# Tuning a nanobody against a Trametes DRBM domain

The target, a DRBM domain-containing protein from Trametes, posed a problem of mixed chemistry: greasy side chains lay among amides and charged groups. Burying a nonpolar group is generally favorable, but burying a polar one strips away water whose hydrogen bonds must be replaced. A binder has to balance the two.

Target sequence: MPRYLVELNNYLQKQGQSSALGWTESQTGAGNNILWTMTCKLNGEVMGSATAHQKGAAKEEAARQTLVTLGLLAEGGSAQ

Starting nanobody: QVQLVESGGGLVQPGRSLRLSCAASGYTGSIRVMAWYRQAPGKQRELVASIFSSGFALYADSVKGRFTISRDNGKNTVYLQMNSLKPEDTAVYYCNVNNGEYWGQGTQVTVSS

Every structure and outcome here came from a structure prediction model, and no binding was measured. Residues are numbered sequentially along each chain, without an antibody numbering scheme. Each mutant was made from the current lead, the best design up to that point. The first lead was the starting nanobody, which could not be placed reliably on the target.

## Ser53 to Arg and Leu58 to Ala

When these two CDR2 substitutions went into the binder, predicted affinity rose. A defined pose emerged, with Ala58 resting against target Tyr11 and Leu70, while Arg53 found no lasting partner. The smaller side chain at 58 may have let the loop approach, although neither substitution was tested alone. Both were carried forward.

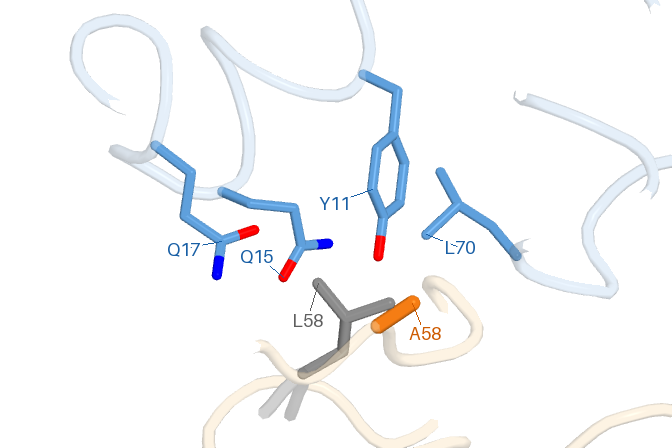
Leu58 to Ala near target Tyr11 and Leu70, with the old side chain gray, the new one orange and target residues blue. These views use one predicted model apiece and draw its polar contacts as dashes; some don't hold up in repeat predictions, and the text doesn't count them.

## Asn99 to Pro and Gly100 to Gln

The predicted consequence of this CDR3 pair was weakened binding. Asn99 had hydrogen-bonded to the backbone of target Thr69, whereas proline, which has no donor, only leaned on that residue. Gln100 merely grazed the target. Elsewhere, binder Asp61 gained a hydrogen bond to target Gln15, and Ala58 lost its packing against target Leu70. The lead was unchanged.

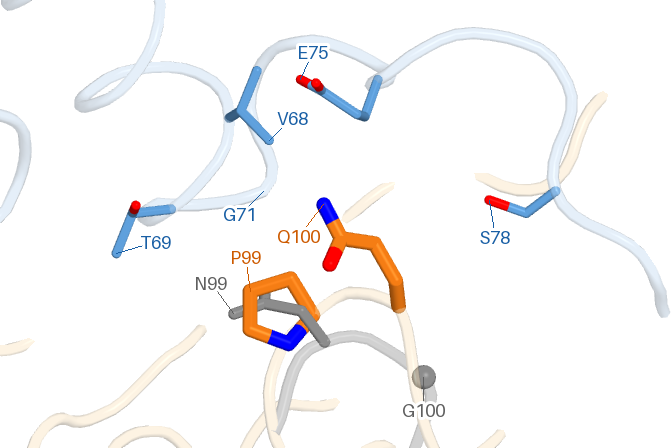
Asn99 to Pro and Gly100 to Gln near target Val68, Thr69 and Glu75.

## Ser54 to Lys and Phe56 to His

In the model, these substitutions seemed highly unfavorable to binding. Ser54 had hydrogen-bonded to target Glu45, and Phe56 had nestled among target Gln17, Ala20, Leu42 and Leu70. Although lysine could in principle pair with glutamate, the mutant had no dependable pose and was dropped.

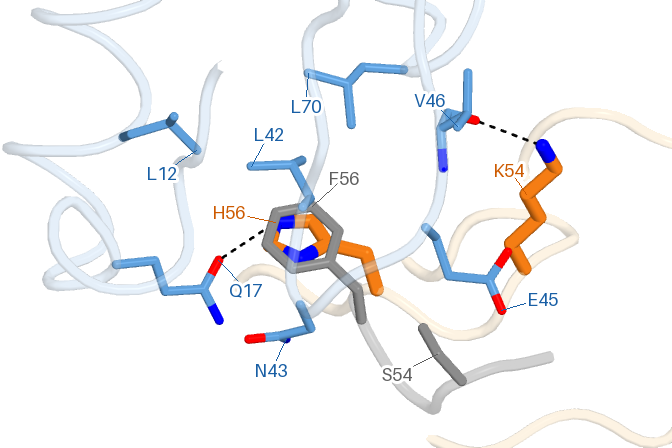
Ser54 to Lys and Phe56 to His near target Leu42, Glu45 and Leu70.

## Asn99 to Glu

In the Asn99 to Glu mutant, the computed interaction was weakened. No reliable pose remained, and the lead kept its asparagine. A charged glutamate cannot donate a hydrogen bond, so it may have been a poor partner for the backbone of target Thr69.

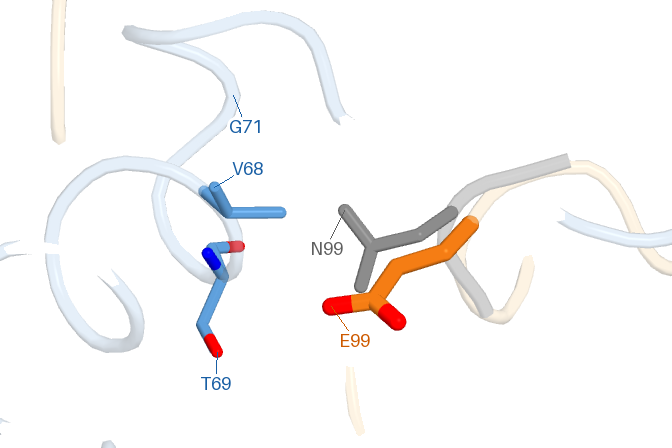
Asn99 to Glu near target Val68, Thr69 and Gly71.

## Phe52 to His and Phe56 to Arg

This pair was predicted to weaken the complex greatly. Phe52 had covered target Glu45, Met47, Thr69 and Leu70, sharing that leucine with Phe56. With both rings replaced, the binder could no longer be placed with confidence, perhaps because polar groups suited this largely greasy patch poorly. Neither substitution was kept.

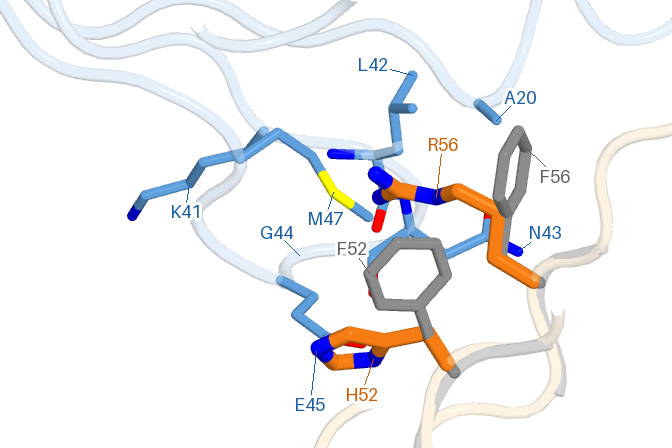
Phe52 to His and Phe56 to Arg, overlaid on the earlier lead's pose, near target Leu42, Glu45 and Met47.

## Val33 to Ser

The prediction suggested that this CDR1 substitution might make the binder more potent than the current lead. Neither side chain touched the target steadily, so direct contacts did not explain the gain. Elsewhere, the Ser54 backbone gained a hydrogen bond to target Glu45, and Phe56 reached target Leu12. Binder Arg32 lost its salt bridge to that glutamate, and Phe52 its packing there. This mutant became the lead.

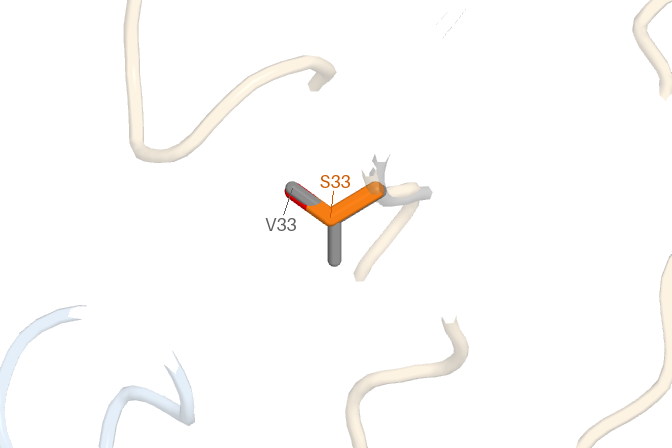
Val33 to Ser, with no target residue near enough to draw.

## Phe52 to Val and Phe56 to Tyr

When these substitutions entered the binder, predicted affinity fell sharply. Val52 touched target Glu45 and Met47 but lacked the ring's contacts with Thr69 and Leu70. Tyr56 hydrogen-bonded to target Gln17 yet gave up Leu12 and Ala20. The new polar bond apparently could not repay the lost packing, and the pair was discarded.

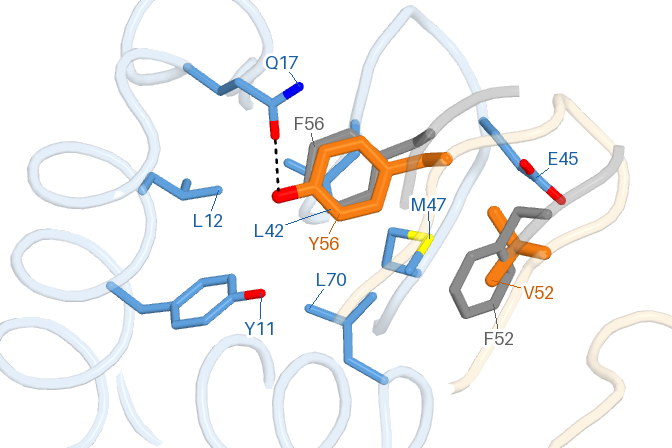
Phe52 to Val and Phe56 to Tyr near target Gln17, Met47 and Leu70.

## Ser54 to Ala and Phe56 to Gly

The computed consequence of these two truncations was much weaker binding. They removed both the hydroxyl that bonded to target Glu45 and the ring that lay against target Leu12, Leu42 and Leu70. No convincing pose survived, and the lead stood.

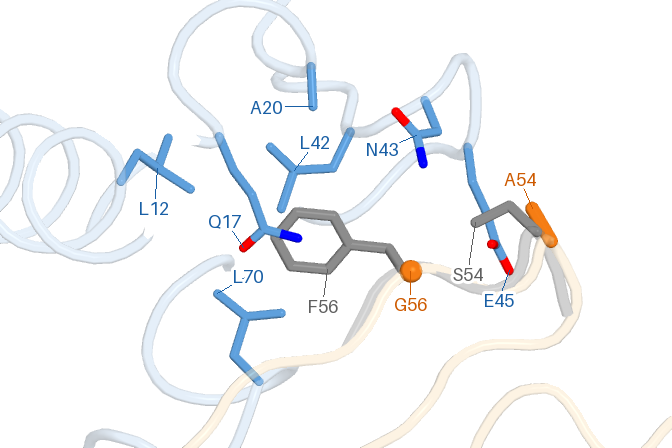
Ser54 to Ala and Phe56 to Gly, overlaid on the earlier lead's pose, near target Leu12, Leu42 and Glu45.

## Ala57 to Ile

Placed in the current lead, Ala57 to Ile appeared favorable to modelled binding. Alanine had only brushed target Gln17, whereas Ile57 hydrogen-bonded to it through the binder's backbone. A beta-branched side chain may have steadied the strand in a suitable shape. Binder Arg32 and Phe52 regained target Glu45 and Asp61 bonded to target Gln15, although Ala58 loosened its packing. Ile57 was carried forward.

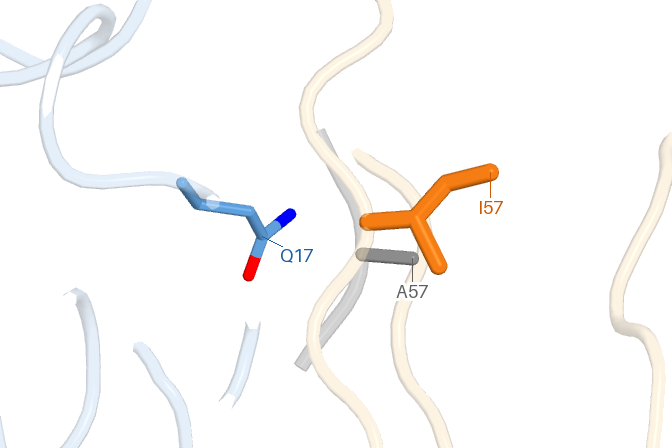
Ala57 to Ile beside target Gln17.

## Ala58 to Phe

In the Ala58 to Phe mutant, the predicted interaction was severely weakened. Alanine had sat just within reach of target Tyr11 and Leu70. With phenylalanine the pose became uncertain, as it had been with the original leucine, which suggested little room for bulk. Ala58 stayed.

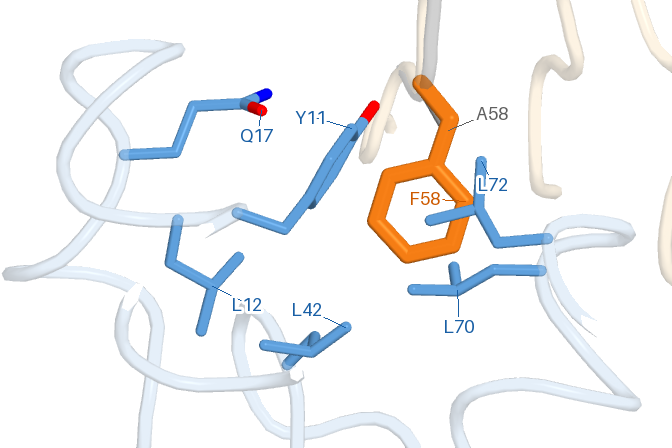
Ala58 to Phe, overlaid on the earlier lead's pose, near target Tyr11 and Leu70.

## Ile57 to Thr and Asn99 to Tyr

Together, these substitutions were predicted to leave the complex far weaker. Thr57 preserved the backbone bond to target Gln17. Tyr99 still lay against target Thr69 but lacked the hydrogen bond that Asn99 made in this lead, to the backbone of target Val68. That loss was a plausible cause, though Thr57 could not be cleared. Both were set aside.

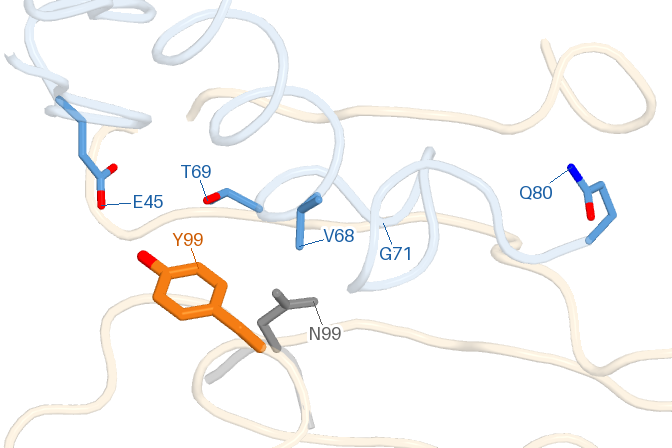
Asn99 to Tyr near target Val68, Thr69 and Gly71.

## Phe52 to Ile and Asn99 to Leu

By the model's estimate, this pair might render the binder far less potent than the current lead. It removed the ring spanning target Met47 and Leu70, along with the amide bonded to target Val68, and left no trustworthy pose. Greasiness alone apparently could not stand in for both, and the lead was retained.

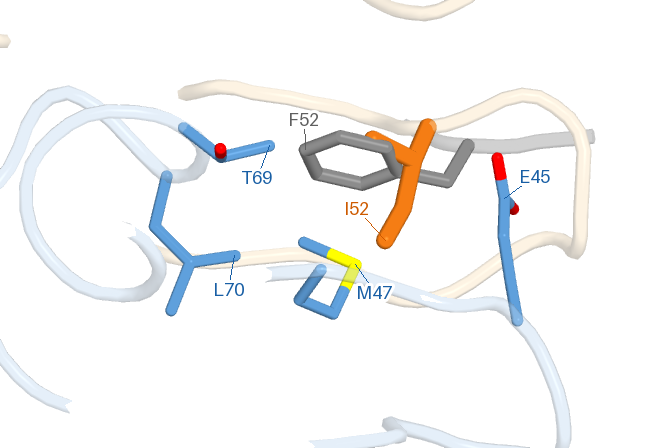
Phe52 to Ile near target Glu45, Met47, Thr69 and Leu70.

## Phe56 to Ile

When isoleucine replaced Phe56, predicted affinity dropped steeply. The ring had contacted target Leu12, Gln17, Ala20, Leu42, Asn43 and Leu70, of which isoleucine kept only Leu42 and Asn43. Hydrogen bonds from binder Asp61 and the Ser54 backbone also disappeared. This substitution isolated position 56 and suggested that the ring's breadth and reach mattered beyond its hydrophobicity. Phe56 stayed.

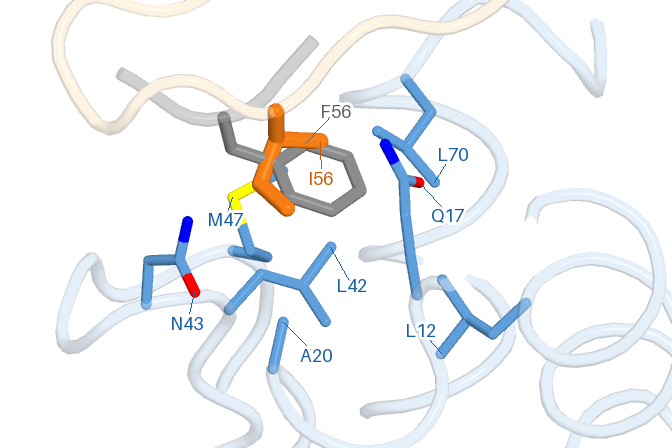
Phe56 to Ile near target Leu12, Leu42, Asn43 and Leu70.

## Ser50 to Ala and Asn99 to Thr

The modelled consequence of this pair was strengthened binding. Thr99 kept the packing against target Thr69 and hydrogen-bonded to its backbone, in place of the bond to target Val68. Ala50 gave up serine's bond to the backbone of target Leu70 and only skimmed that residue. Binder Arg32 lost its links to target Glu45 and Val46, and Phe52 drew away from the glutamate. With so much lost, the contacts did not account for the gain. Both substitutions joined the lead.

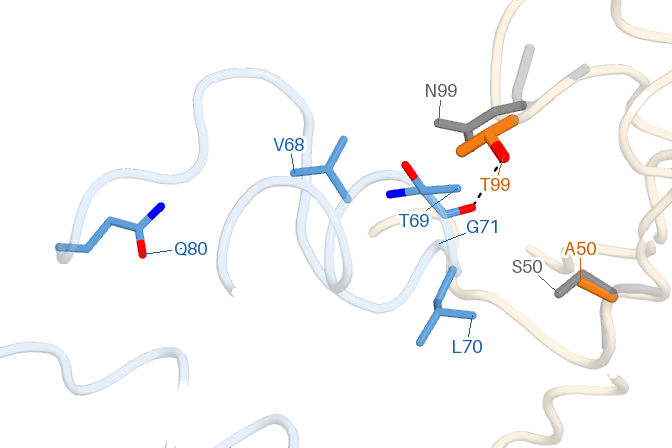
Ser50 to Ala and Asn99 to Thr near target Val68, Thr69 and Leu70.

## Ala58 to Asp

In the current lead, Ala58 to Asp seemed strongly unfavorable to computed binding. The mutant had no settled pose and was rejected. A carboxylate beside target Tyr11 and Leu70 would probably have shed water without finding a countercharge, besides needing more room than alanine.

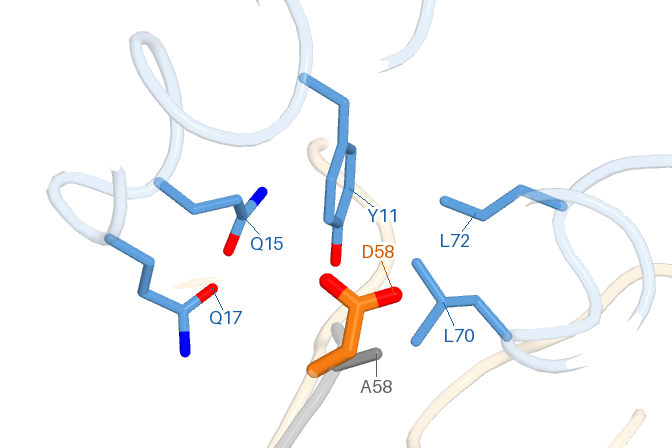
Ala58 to Asp, overlaid on the earlier lead's pose, near target Tyr11, Leu70 and Leu72.

## Ser54 to His

In the Ser54 to His mutant, the modelled interaction was greatly weakened. Histidine still touched and hydrogen-bonded to target Glu45, and binder Arg53 even gained a salt bridge there, but the bond from the backbone of position 54 vanished. Serine's small size may have let its backbone and side chain hold the glutamate together. Ser54 was retained.

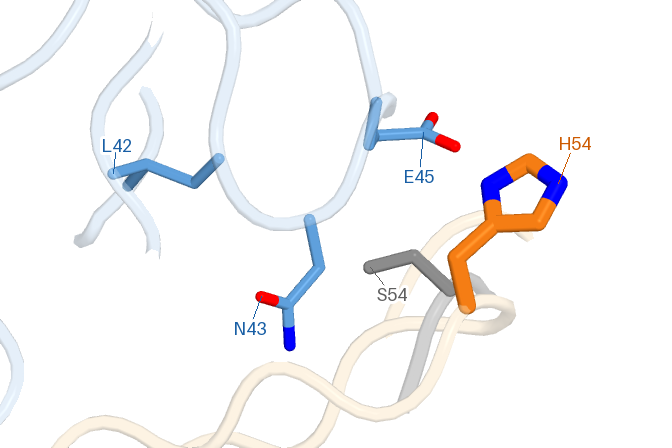
Ser54 to His near target Leu42, Asn43 and Glu45.

## Ser54 to Leu and Phe56 to Leu

The two leucines were predicted to weaken the complex substantially. One offered no hydroxyl to target Glu45, and the other lacked the flat face that had lain among the target's leucines. The model found no secure placement, and the lead was unchanged.

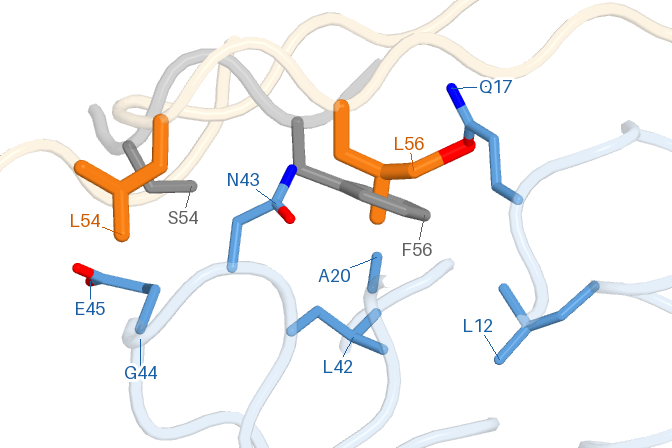
Ser54 to Leu and Phe56 to Leu near target Leu12, Leu42 and Glu45.

## Phe56 to Asn and Ile57 to Asn

The calculation indicated that these asparagines might make the binder much less potent than the current lead. No clear pose remained. Asn57 could in principle have kept the backbone bond to target Gln17, but a small amide at 56 was probably a poor match for target Leu12, Leu42 and Leu70. Neither was adopted.

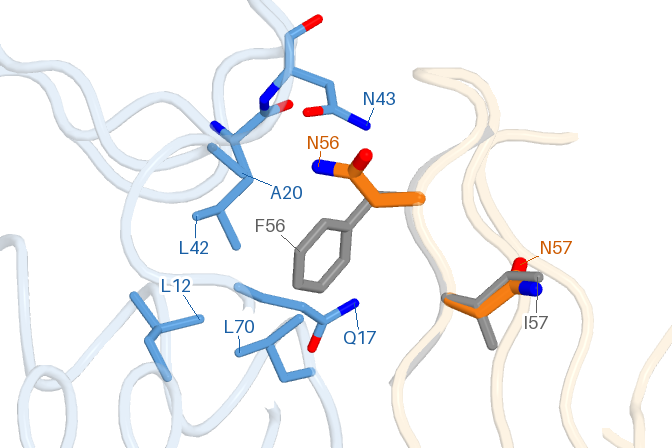
Phe56 to Asn and Ile57 to Asn, overlaid on the earlier lead's pose, near target Gln17, Leu42 and Leu70.

## The final design

The best design combined Val33 to Ser, Ser50 to Ala, Ser53 to Arg, Ala57 to Ile, Leu58 to Ala and Asn99 to Thr. It had a confidently modelled interface and was predicted to bind far better than the starting nanobody.

Final sequence: QVQLVESGGGLVQPGRSLRLSCAASGYTGSIRSMAWYRQAPGKQRELVAAIFRSGFIAYADSVKGRFTISRDNGKNTVYLQMNSLKPEDTAVYYCNVNTGEYWGQGTQVTVSS

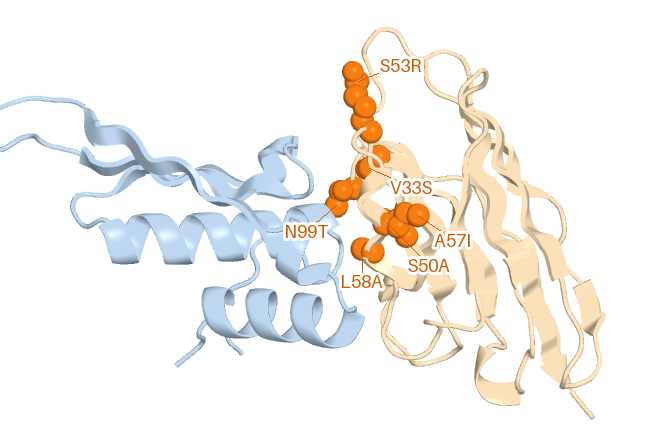
The final complex, with the target pale blue, the binder pale orange and side chains that differ from the start as orange spheres.

## What this target wants from a binder

CDR2 carried most of the modelled interface. The predictions favored phenylalanine at 56, against target Leu12, Leu42 and Leu70, and a small hydroxyl side chain at 54, facing target Glu45. They also favored phenylalanine at 52, over target Met47, Thr69 and Leu70, although that position was never changed alone. Isoleucine was preferred at 57, where the backbone made the bond, and small, uncharged alanine at 58.

In CDR3, the predictions favored a compact, neutral hydrogen-bond donor at 99, threonine or asparagine, facing the target's backbone. Serine was preferred to valine at 33 despite making no steady contact. Several untested binder residues completed the interface: Leu47 lay against target Gly71 and Leu72, the Tyr59 backbone bonded to target Tyr11, Asp61 paired with target Lys14, and both Asp61 and Lys64 bonded to target Gln15.

The predictions argued against replacing either phenylalanine, even with another hydrophobic residue, against enlarging position 54, against bulk or negative charge at 58, and against losing the hydrogen bond at 99.